The target was a DUF6036 domain-containing protein.

Target sequence: MTRQQLAHLLRRACAVVGDVDVLVLGSQSILGSFDENELPPQATASQEADIAFVNDPARDKADHVDVAIGEMSDFHRSNGVYAEGVHIDTAILPNGWRDRLVSWTVESSRPAKPRFLEPHDLAVAKLAAGREKDKAFVAALIRSGLLDVGVIQARVLLLPEETDPRIGQRIAAWLNYYGAGNHSS

Starting minibinder sequence: MSFAAYKEAKRKNRELLRRLAEAPGGEEARRLIREFARELEGEDKREEFARFLRAYVPLLEKILAR

Predicted complex (target, then binder):
């Protein structure tokens, strides 16, 4: 989606929930750091924005997002984009990710105060999920010069100790193949 | 459950909602809910389904009353 579409969605989400402290997760988090015109098609293809509210211990805000602006909502039909309410605890993220969050001050998102995953933390989360589309997303950003393989490698070492060690090993193996110049275009 | 599994469970719940909205009446809708619930495997998926039902109570009451 575009930055304008995401800004409109975030403003609506915050209005519906009554909270401005929203976090963007998943692929559309990349729009916090780059304009859609700087991104490859693989990075902007989704119509879905994964959003969490920082203060949502009961997950009620995530559920309200789904009902009000989720897939099959009137908002989705009118705007061609939708939200999915998610929760931070379900994400596999490198230690320190909260301190690396990117802030966004796009005027059309006000009064929302969205924060976005830093691109290399997002890359680790995508590679941890490990679907073919997740790998294609990260590969396209590396090929475009928007991600640094060395930074991703360093972030993999910051995965929480309780993370399944096979996840970090799989990511490291994929990065070594790609970092050795054997990436497909 | 993982982030991807969490999102997939939620996607399946929304797919059920679409089928309920298209059902010819409340009896068919109740049958669809029972069948869906029987096929859920794991406490995490059942918990997410319970949250989904709670969030959609106003709409579900209208569907089931038809």
């Amino acid at each position: 989606m575009t930055r304008q579409q995401l800004a409109h969605l975030l403003r609506r989400a915050c209005a519906v929930v009554g909270d401005v402290d929203v976090l963007v997760l998943g692929s559309q988090s990349i729009l916090g750091s780059f304009d859609e015109n700087e991104l490859p098609p693989q990075a902007t293809a989704s119509q879905e924005a994964d959003i969490a509210f920082v203060n949502d211990p009961a997950r009620d805000k995530a559920d309200h997002v789904d009902v009000a602006i989720g897939e099959m909502s009137d908002f989705h039909r009118s705007n061609g984009v939708y939200a999915e309410g998610v929760h931070i605890d379900t994400a596999i993220l490198p230690n320190g990710w909260r301190d690396r969050l990117v802030s966004w001050t796009v005027e059309s998102s006000r009064p929302a105060k969205p924060r976005f995953l830093e691109p290399h933390d997002l890359a680790v989360a995508k590679l941890a999920a490990g679907r073919e589309k997740d790998k294609a997303f990260v590969a396209a950003l590396i090929r475009s010069g928007l991600l640094d393989v060395g930074v991703i490698q360093a972030r993999v070492l910051l995965l929480p100790e309780e993370t399944d060690p096979r996840i970090g090993q799989r990511i490291a193996a994929w990065l070594n193949y790609y970092g050795a110049g054997n990436h497909s275009s | 459950m993982s982030f991807a599994a969490y999102k997939e469970a939620k996607r399946k719940n929304r797919e059920l909602l679409r089928r309920l909205a298209e059902a010819p009446g409340g009896e068919e809708a109740r049958r669809l809910i029972r069948e869906f619930a029987r096929e859920l495997e794991g406490e995490d998926k059942r918990e997410e389904f319970a949250r989904f039902l709670r969030a959609y109570v106003p709409l579900l009451e209208k569907i089931l009353a038809r």

The structures and binding effects described here, however plausible, were computed rather than measured.

In the first trial, with Lys7His in place, the binder was predicted to underperform the starting design, which remained the running best. Lys7, on the binder's first helix, had formed salt bridges with target Glu48 and Asp50 and rested against Asp50 and Glu84. The variant could not be placed reliably on the target. Histidine is shorter than lysine and mostly neutral, so it probably made a poor partner for these carboxylates.

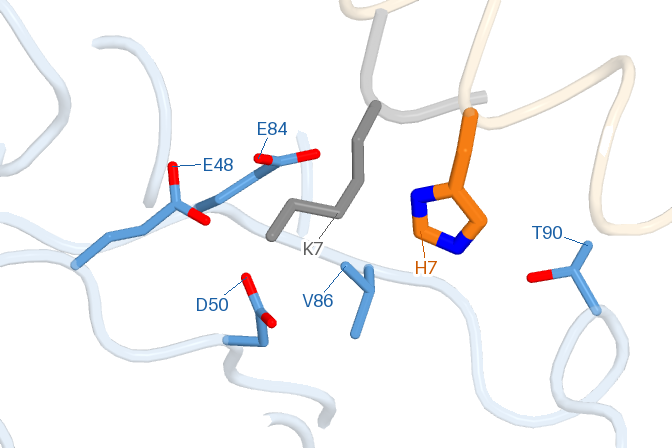
Lys7His with target Glu48, Asp50, Glu84, Val86 and Thr90, showing the old side chain in gray, the new one in orange and the target's residues in blue. Here and below, any dashes link polar atoms that lie close in one sampled model; the text counts only contacts that most of the models share.

In the Arg14Asp variant, the modelled interaction with the target was greatly weakened. Binder Arg14, two turns further along the same helix, had paired with target Glu71 and Glu84. No dependable binding geometry emerged with aspartate. The likely cause was the charge reversal, which would both remove those salt bridges and point a negative group at an acidic surface.

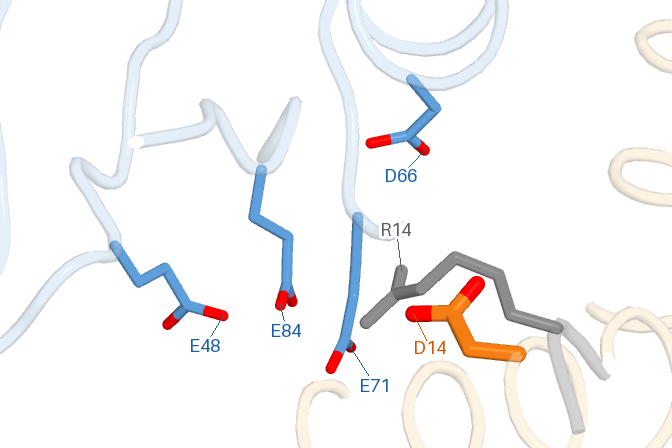
Arg14Asp with target Glu48, Asp66, Glu71 and Glu84.

With Lys10Asn in place, predicted binding fell sharply. Lys10 sat between binder Lys7 and Arg14 on the same helical face, forming salt bridges with target Asp66 and Glu84, lying against Glu84 and donating a hydrogen bond to the backbone of Gly85. The variant's placement was uncertain. Asparagine can donate hydrogen bonds too, but it presumably lacked the reach and charge that this site called for.

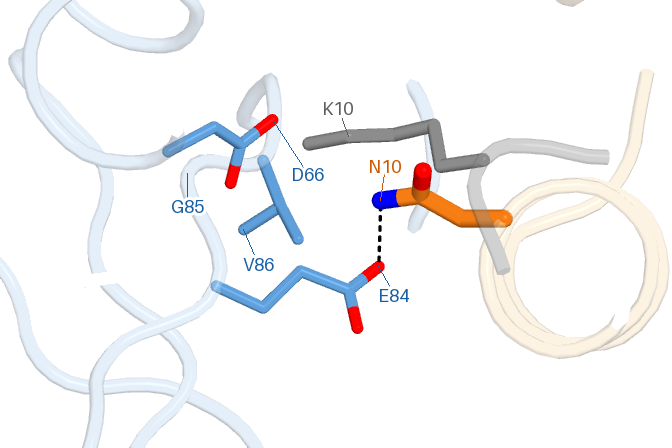
Lys10Asn with target Asp66, Glu84, Gly85 and Val86.

The next trial, Lys10Ala, strongly destabilized the computed complex. Again the binder had no trustworthy position on the target, and a methyl group could offer none of the lysine's polar interactions. Since a polar and a nonpolar replacement both fared badly, the simplest inference was that the damage came from losing the long, positively charged side chain.

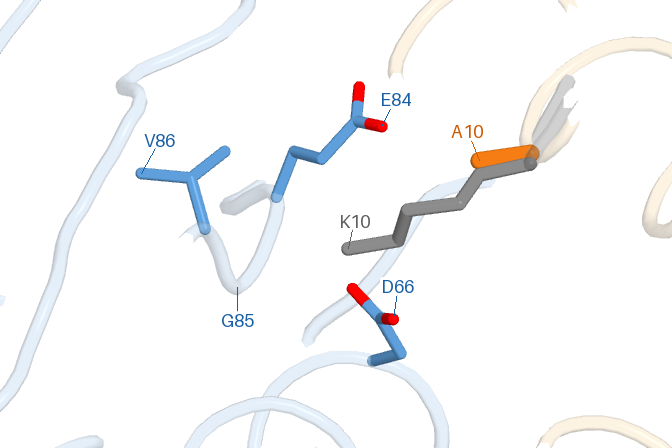
Lys10Ala, laid onto the earlier design's pose, with target Asp66, Glu84, Gly85 and Val86.

With Arg18Pro in place, the binder was expected to fall far short of the running best. Binder Arg18 had leaned on target Met72 from the first helix, and the proline variant gave no reliable complex to inspect. Proline lacks the amide hydrogen that a helix uses for backbone hydrogen bonding, so beyond removing a contact, it may have distorted the helix that carried most of the interface.

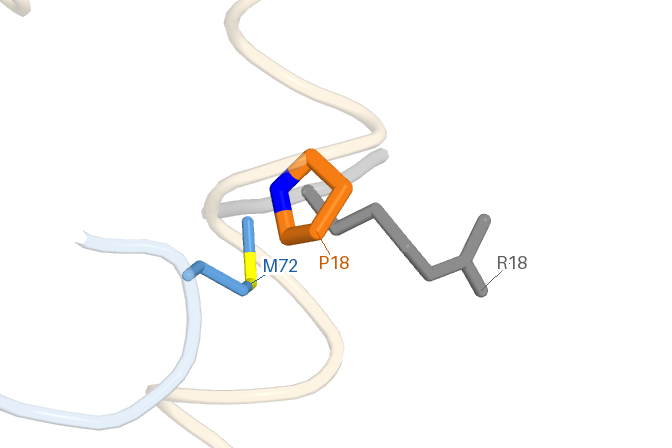
Arg18Pro, superimposed on the earlier design's pose, with target Met72.

In the Tyr6Phe variant, the predicted interaction was strengthened, and this design became the running best. Tyr6, on the binder's first helix, had hydrogen-bonded to the backbone of target Gly85 and lain against Val86 and Thr90. Phenylalanine gave up the hydrogen bond, kept the packing and added target His87. Elsewhere, binder Lys7 gained a salt bridge to target Glu84, and binder Arg18 gained one to target Glu71. A hydroxyl must shed water to enter an interface, and this one may not have repaid that cost.

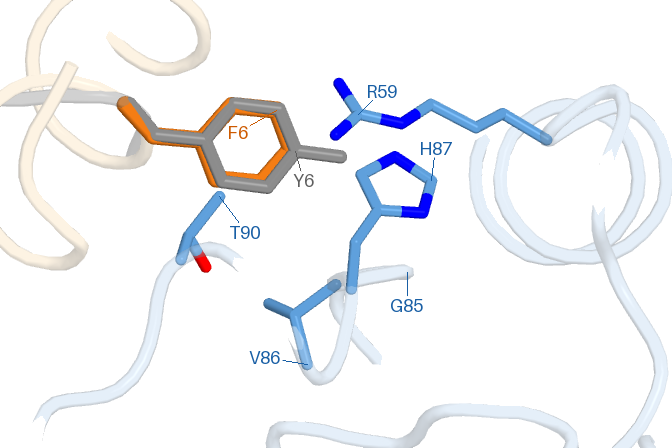
Tyr6Phe with target Arg59, Gly85, Val86, His87 and Thr90.

With Met1Arg added to that design, computed binding fell, and the mutation was dropped. At the binder's N-terminus, methionine and arginine alike only grazed target Thr90. Further along, target Glu84 traded a salt bridge with binder Lys7 for one with binder Lys10. These contacts did not clearly explain the decline, but extra positive charge was evidently no automatic benefit.

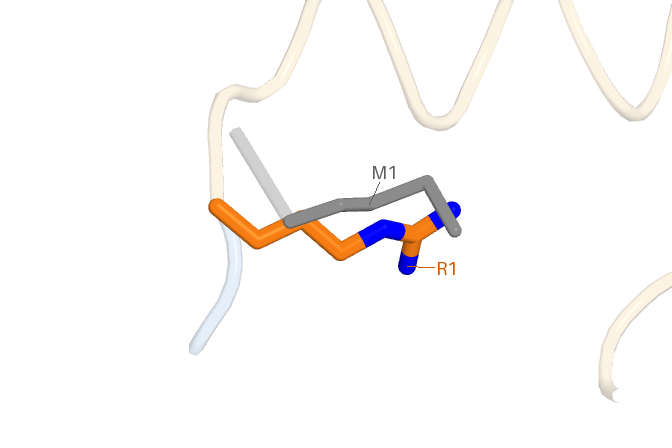
Met1Arg, with no target residue close enough to be drawn.

The Tyr56Leu trial severely destabilized the modelled complex. Tyr56, on the binder's third helix, had covered target Val67 and, in the running best, hydrogen-bonded to the backbone of target Asp66. With leucine, the binding arrangement was left in doubt. Leucine is hydrophobic but has neither the broad ring nor the hydroxyl, and either loss could have been responsible.

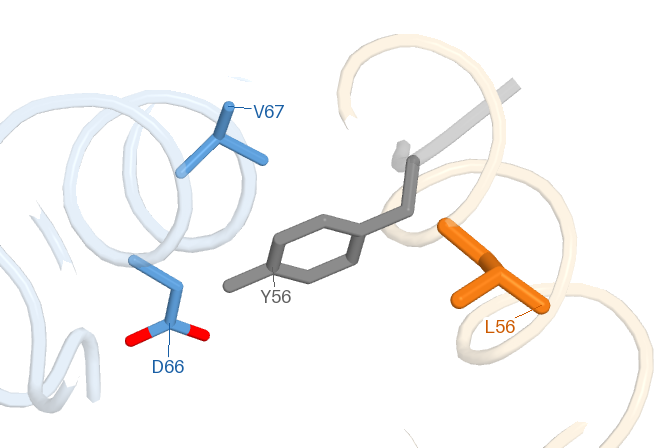
Tyr56Leu, overlaid on the earlier design's pose, with target Asp66 and Val67.

With Arg18Tyr in place, the binder was predicted to bind less well than the running best. Tyrosine preserved the contact with target Met72 but lost the salt bridge to target Glu71. Target Glu84 again switched from binder Lys7 to Lys10, binder Arg14 lost its pairing with target Glu48, and the binder's own Glu48 came near the like-charged target Asp63. Touching the methionine apparently did not make up for the disturbed charge network.

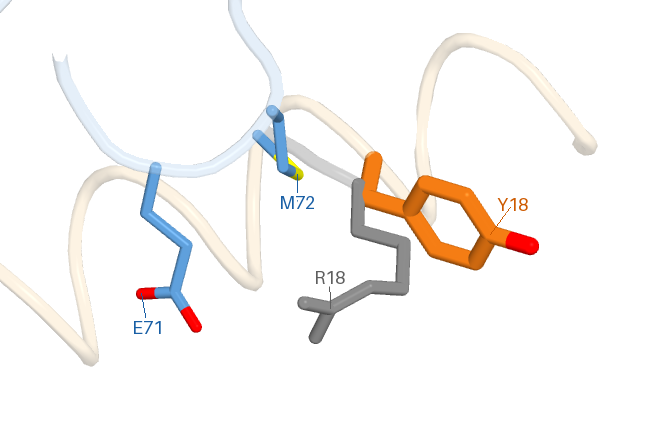
Arg18Tyr with target Glu71 and Met72.

In the Ser2His variant, the computed interaction grew stronger, and the mutation was carried forward alongside Tyr6Phe. Ser2, in the binder's N-terminal loop, had only brushed target Thr90, whereas the larger histidine settled against target Ile92. That added packing plausibly accounted for the gain. Binder Arg18 lost its salt bridge to target Glu71 here too, which suggested that this pairing was dispensable and was not the whole explanation for Arg18Tyr.

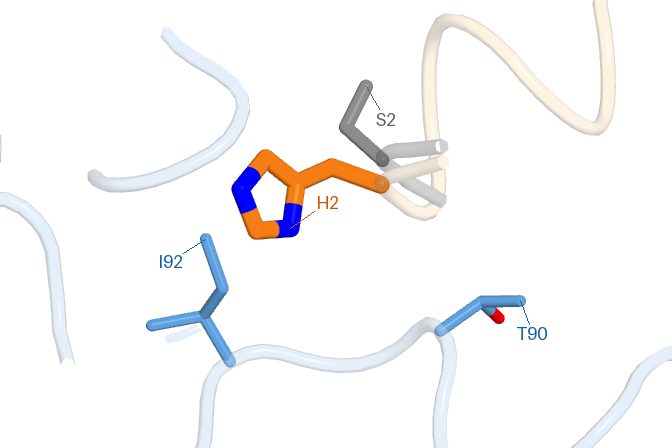
Ser2His with target Thr90 and Ile92.

With Val57Ala in place, predicted binding rose, giving a new running best. Neither valine nor alanine made a lasting contact with the target from this position on the binder's third helix, so the contacts did not explain the result. A smaller side chain or alanine's greater preference for helices might have helped seat the neighbouring Tyr56, but that remained conjecture.

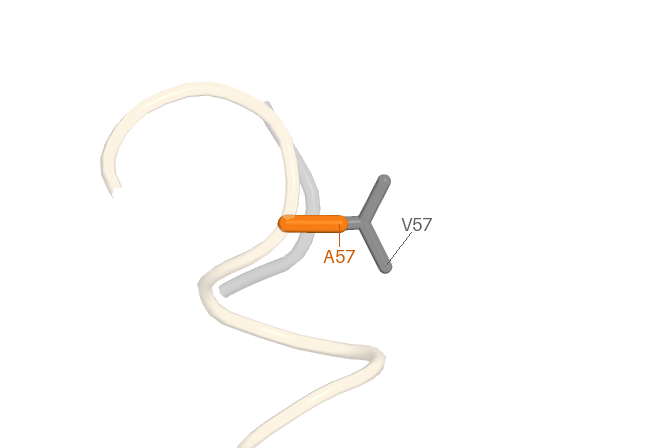
Val57Ala, with no target residue near enough to be shown.

The Lys7Tyr trial left the modelled complex much less stable. In the running best, binder Lys7 had formed salt bridges with target Glu48, Asp50 and Glu84. Tyrosine lost these and lay against target Val86 and Thr90 instead. Binder His2 left target Ile92, binder Phe3 exchanged target Leu25 and Asp50 for Asp89, and binder Arg51 brought its charge close to that of target Arg59. Taken with Lys7His, this suggested that the acidic cluster needed a flexible cation, for which a ring was a poor substitute.

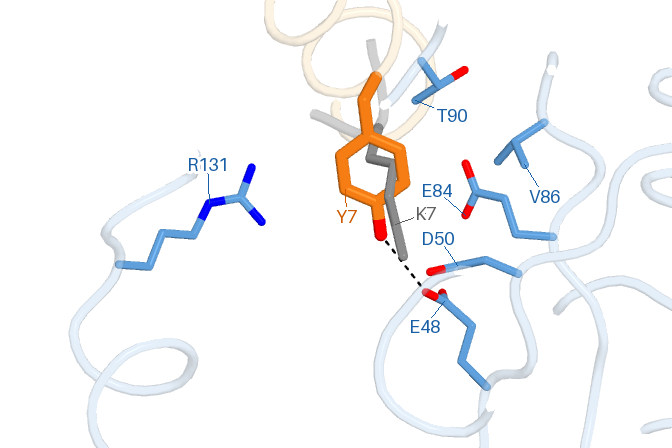
Lys7Tyr with target Glu48, Asp50, Glu84, Val86, Thr90 and Arg131.

With Ala57Gly in place, the binder was predicted to roughly match the running best, and alanine was retained. Glycine likewise had no persistent contact with the target. Because glycine is a poor helix former, the tie argued against helix preference as the reason alanine had beaten valine. Small size fitted both results better, although no interface contact confirmed it.

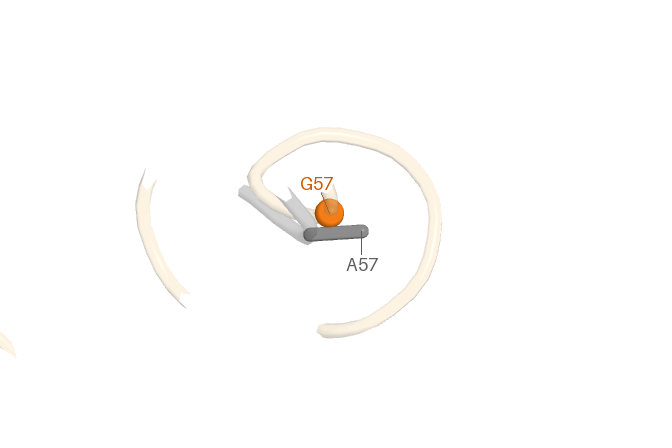
Ala57Gly, with no target residue within drawing range.

In the Arg51Lys variant, the predicted interaction was greatly weakened. From the binder's third helix, Arg51 had hydrogen-bonded to the backbones of target Ala58 and Arg59, lain along Arg59 and paired with Asp60 and Asp63. Lysine kept the salt bridges and the bond to Ala58 but lost the hydrogen bond and packing with Arg59, and binder Glu48 lost its salt bridge to that same target residue. Charge alone therefore seemed insufficient: arginine's flat guanidinium group, with its several hydrogen-bond donors, probably held this target loop in a way that an amine could not.

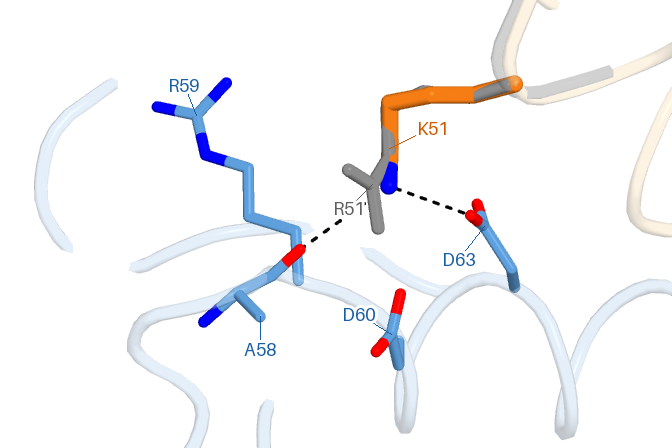
Arg51Lys with target Ala58, Arg59, Asp60 and Asp63.

With Arg14Tyr in place, computed binding fell, and arginine stayed. In the running best, binder Arg14 had formed salt bridges with target Glu48, Glu71 and Glu84. Tyrosine merely rested against Glu71, and binder Phe3 lost touch with target Leu25. The setback was milder than that of Arg14Asp, although on a different background, consistent with an acidic site that preferred a positive side chain and tolerated a neutral one better than a negative one.

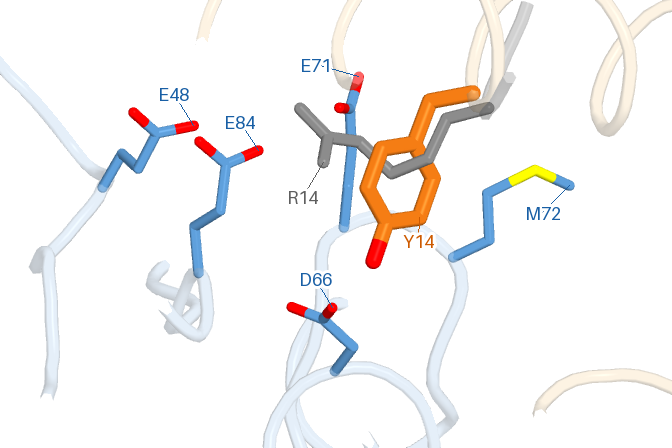
Arg14Tyr with target Glu48, Asp66, Glu71, Met72 and Glu84.

The best design overall was Ser2His+Tyr6Phe+Val57Ala. It was predicted to bind far better than the starting design, and its interface was modelled with confidence.

Final sequence: MHFAAFKEAKRKNRELLRRLAEAPGGEEARRLIREFARELEGEDKREEFARFLRAYAPLLEKILAR

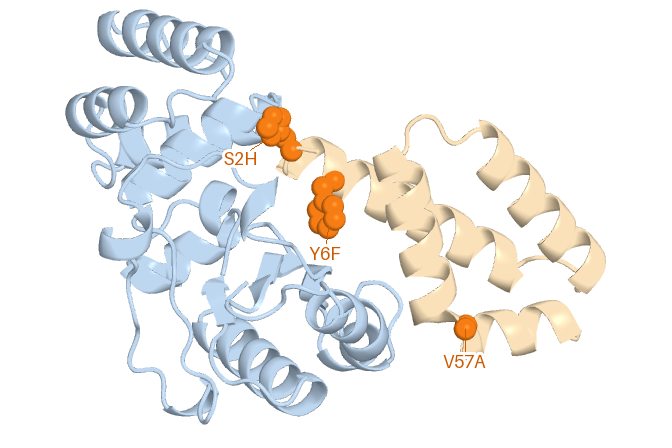
The whole final complex, with the target in pale blue, the binder in pale orange and the side chains that differ from the start as orange spheres.

The predictions favored a first helix that presented long, positive side chains to the target's acidic surface: binder Lys7 to target Glu48, Asp50 and Glu84; binder Lys10 to target Asp66 and the Gly85 backbone; and binder Arg14 to target Glu48, Glu71 and Glu84. Beside this stripe they favored rings, with binder Phe6 against target Val86, His87 and Thr90, and binder His2 against target Ile92. Binder Phe3 added packing and a backbone hydrogen bond to target Thr90, and binder Leu17 joined Arg18 against target Met72, although neither Phe3 nor Leu17 was varied.

On the third helix, the predictions favored arginine at position 51 for the target's Ala58 to Asp63 stretch, tyrosine at 56 for target Asp66 and Val67, and a small residue at 57. They disfavored neutral or acidic replacements in the positive stripe, proline or tyrosine at binder position 18, arginine at the N-terminus, leucine at 56, and even the charge-preserving lysine at 51.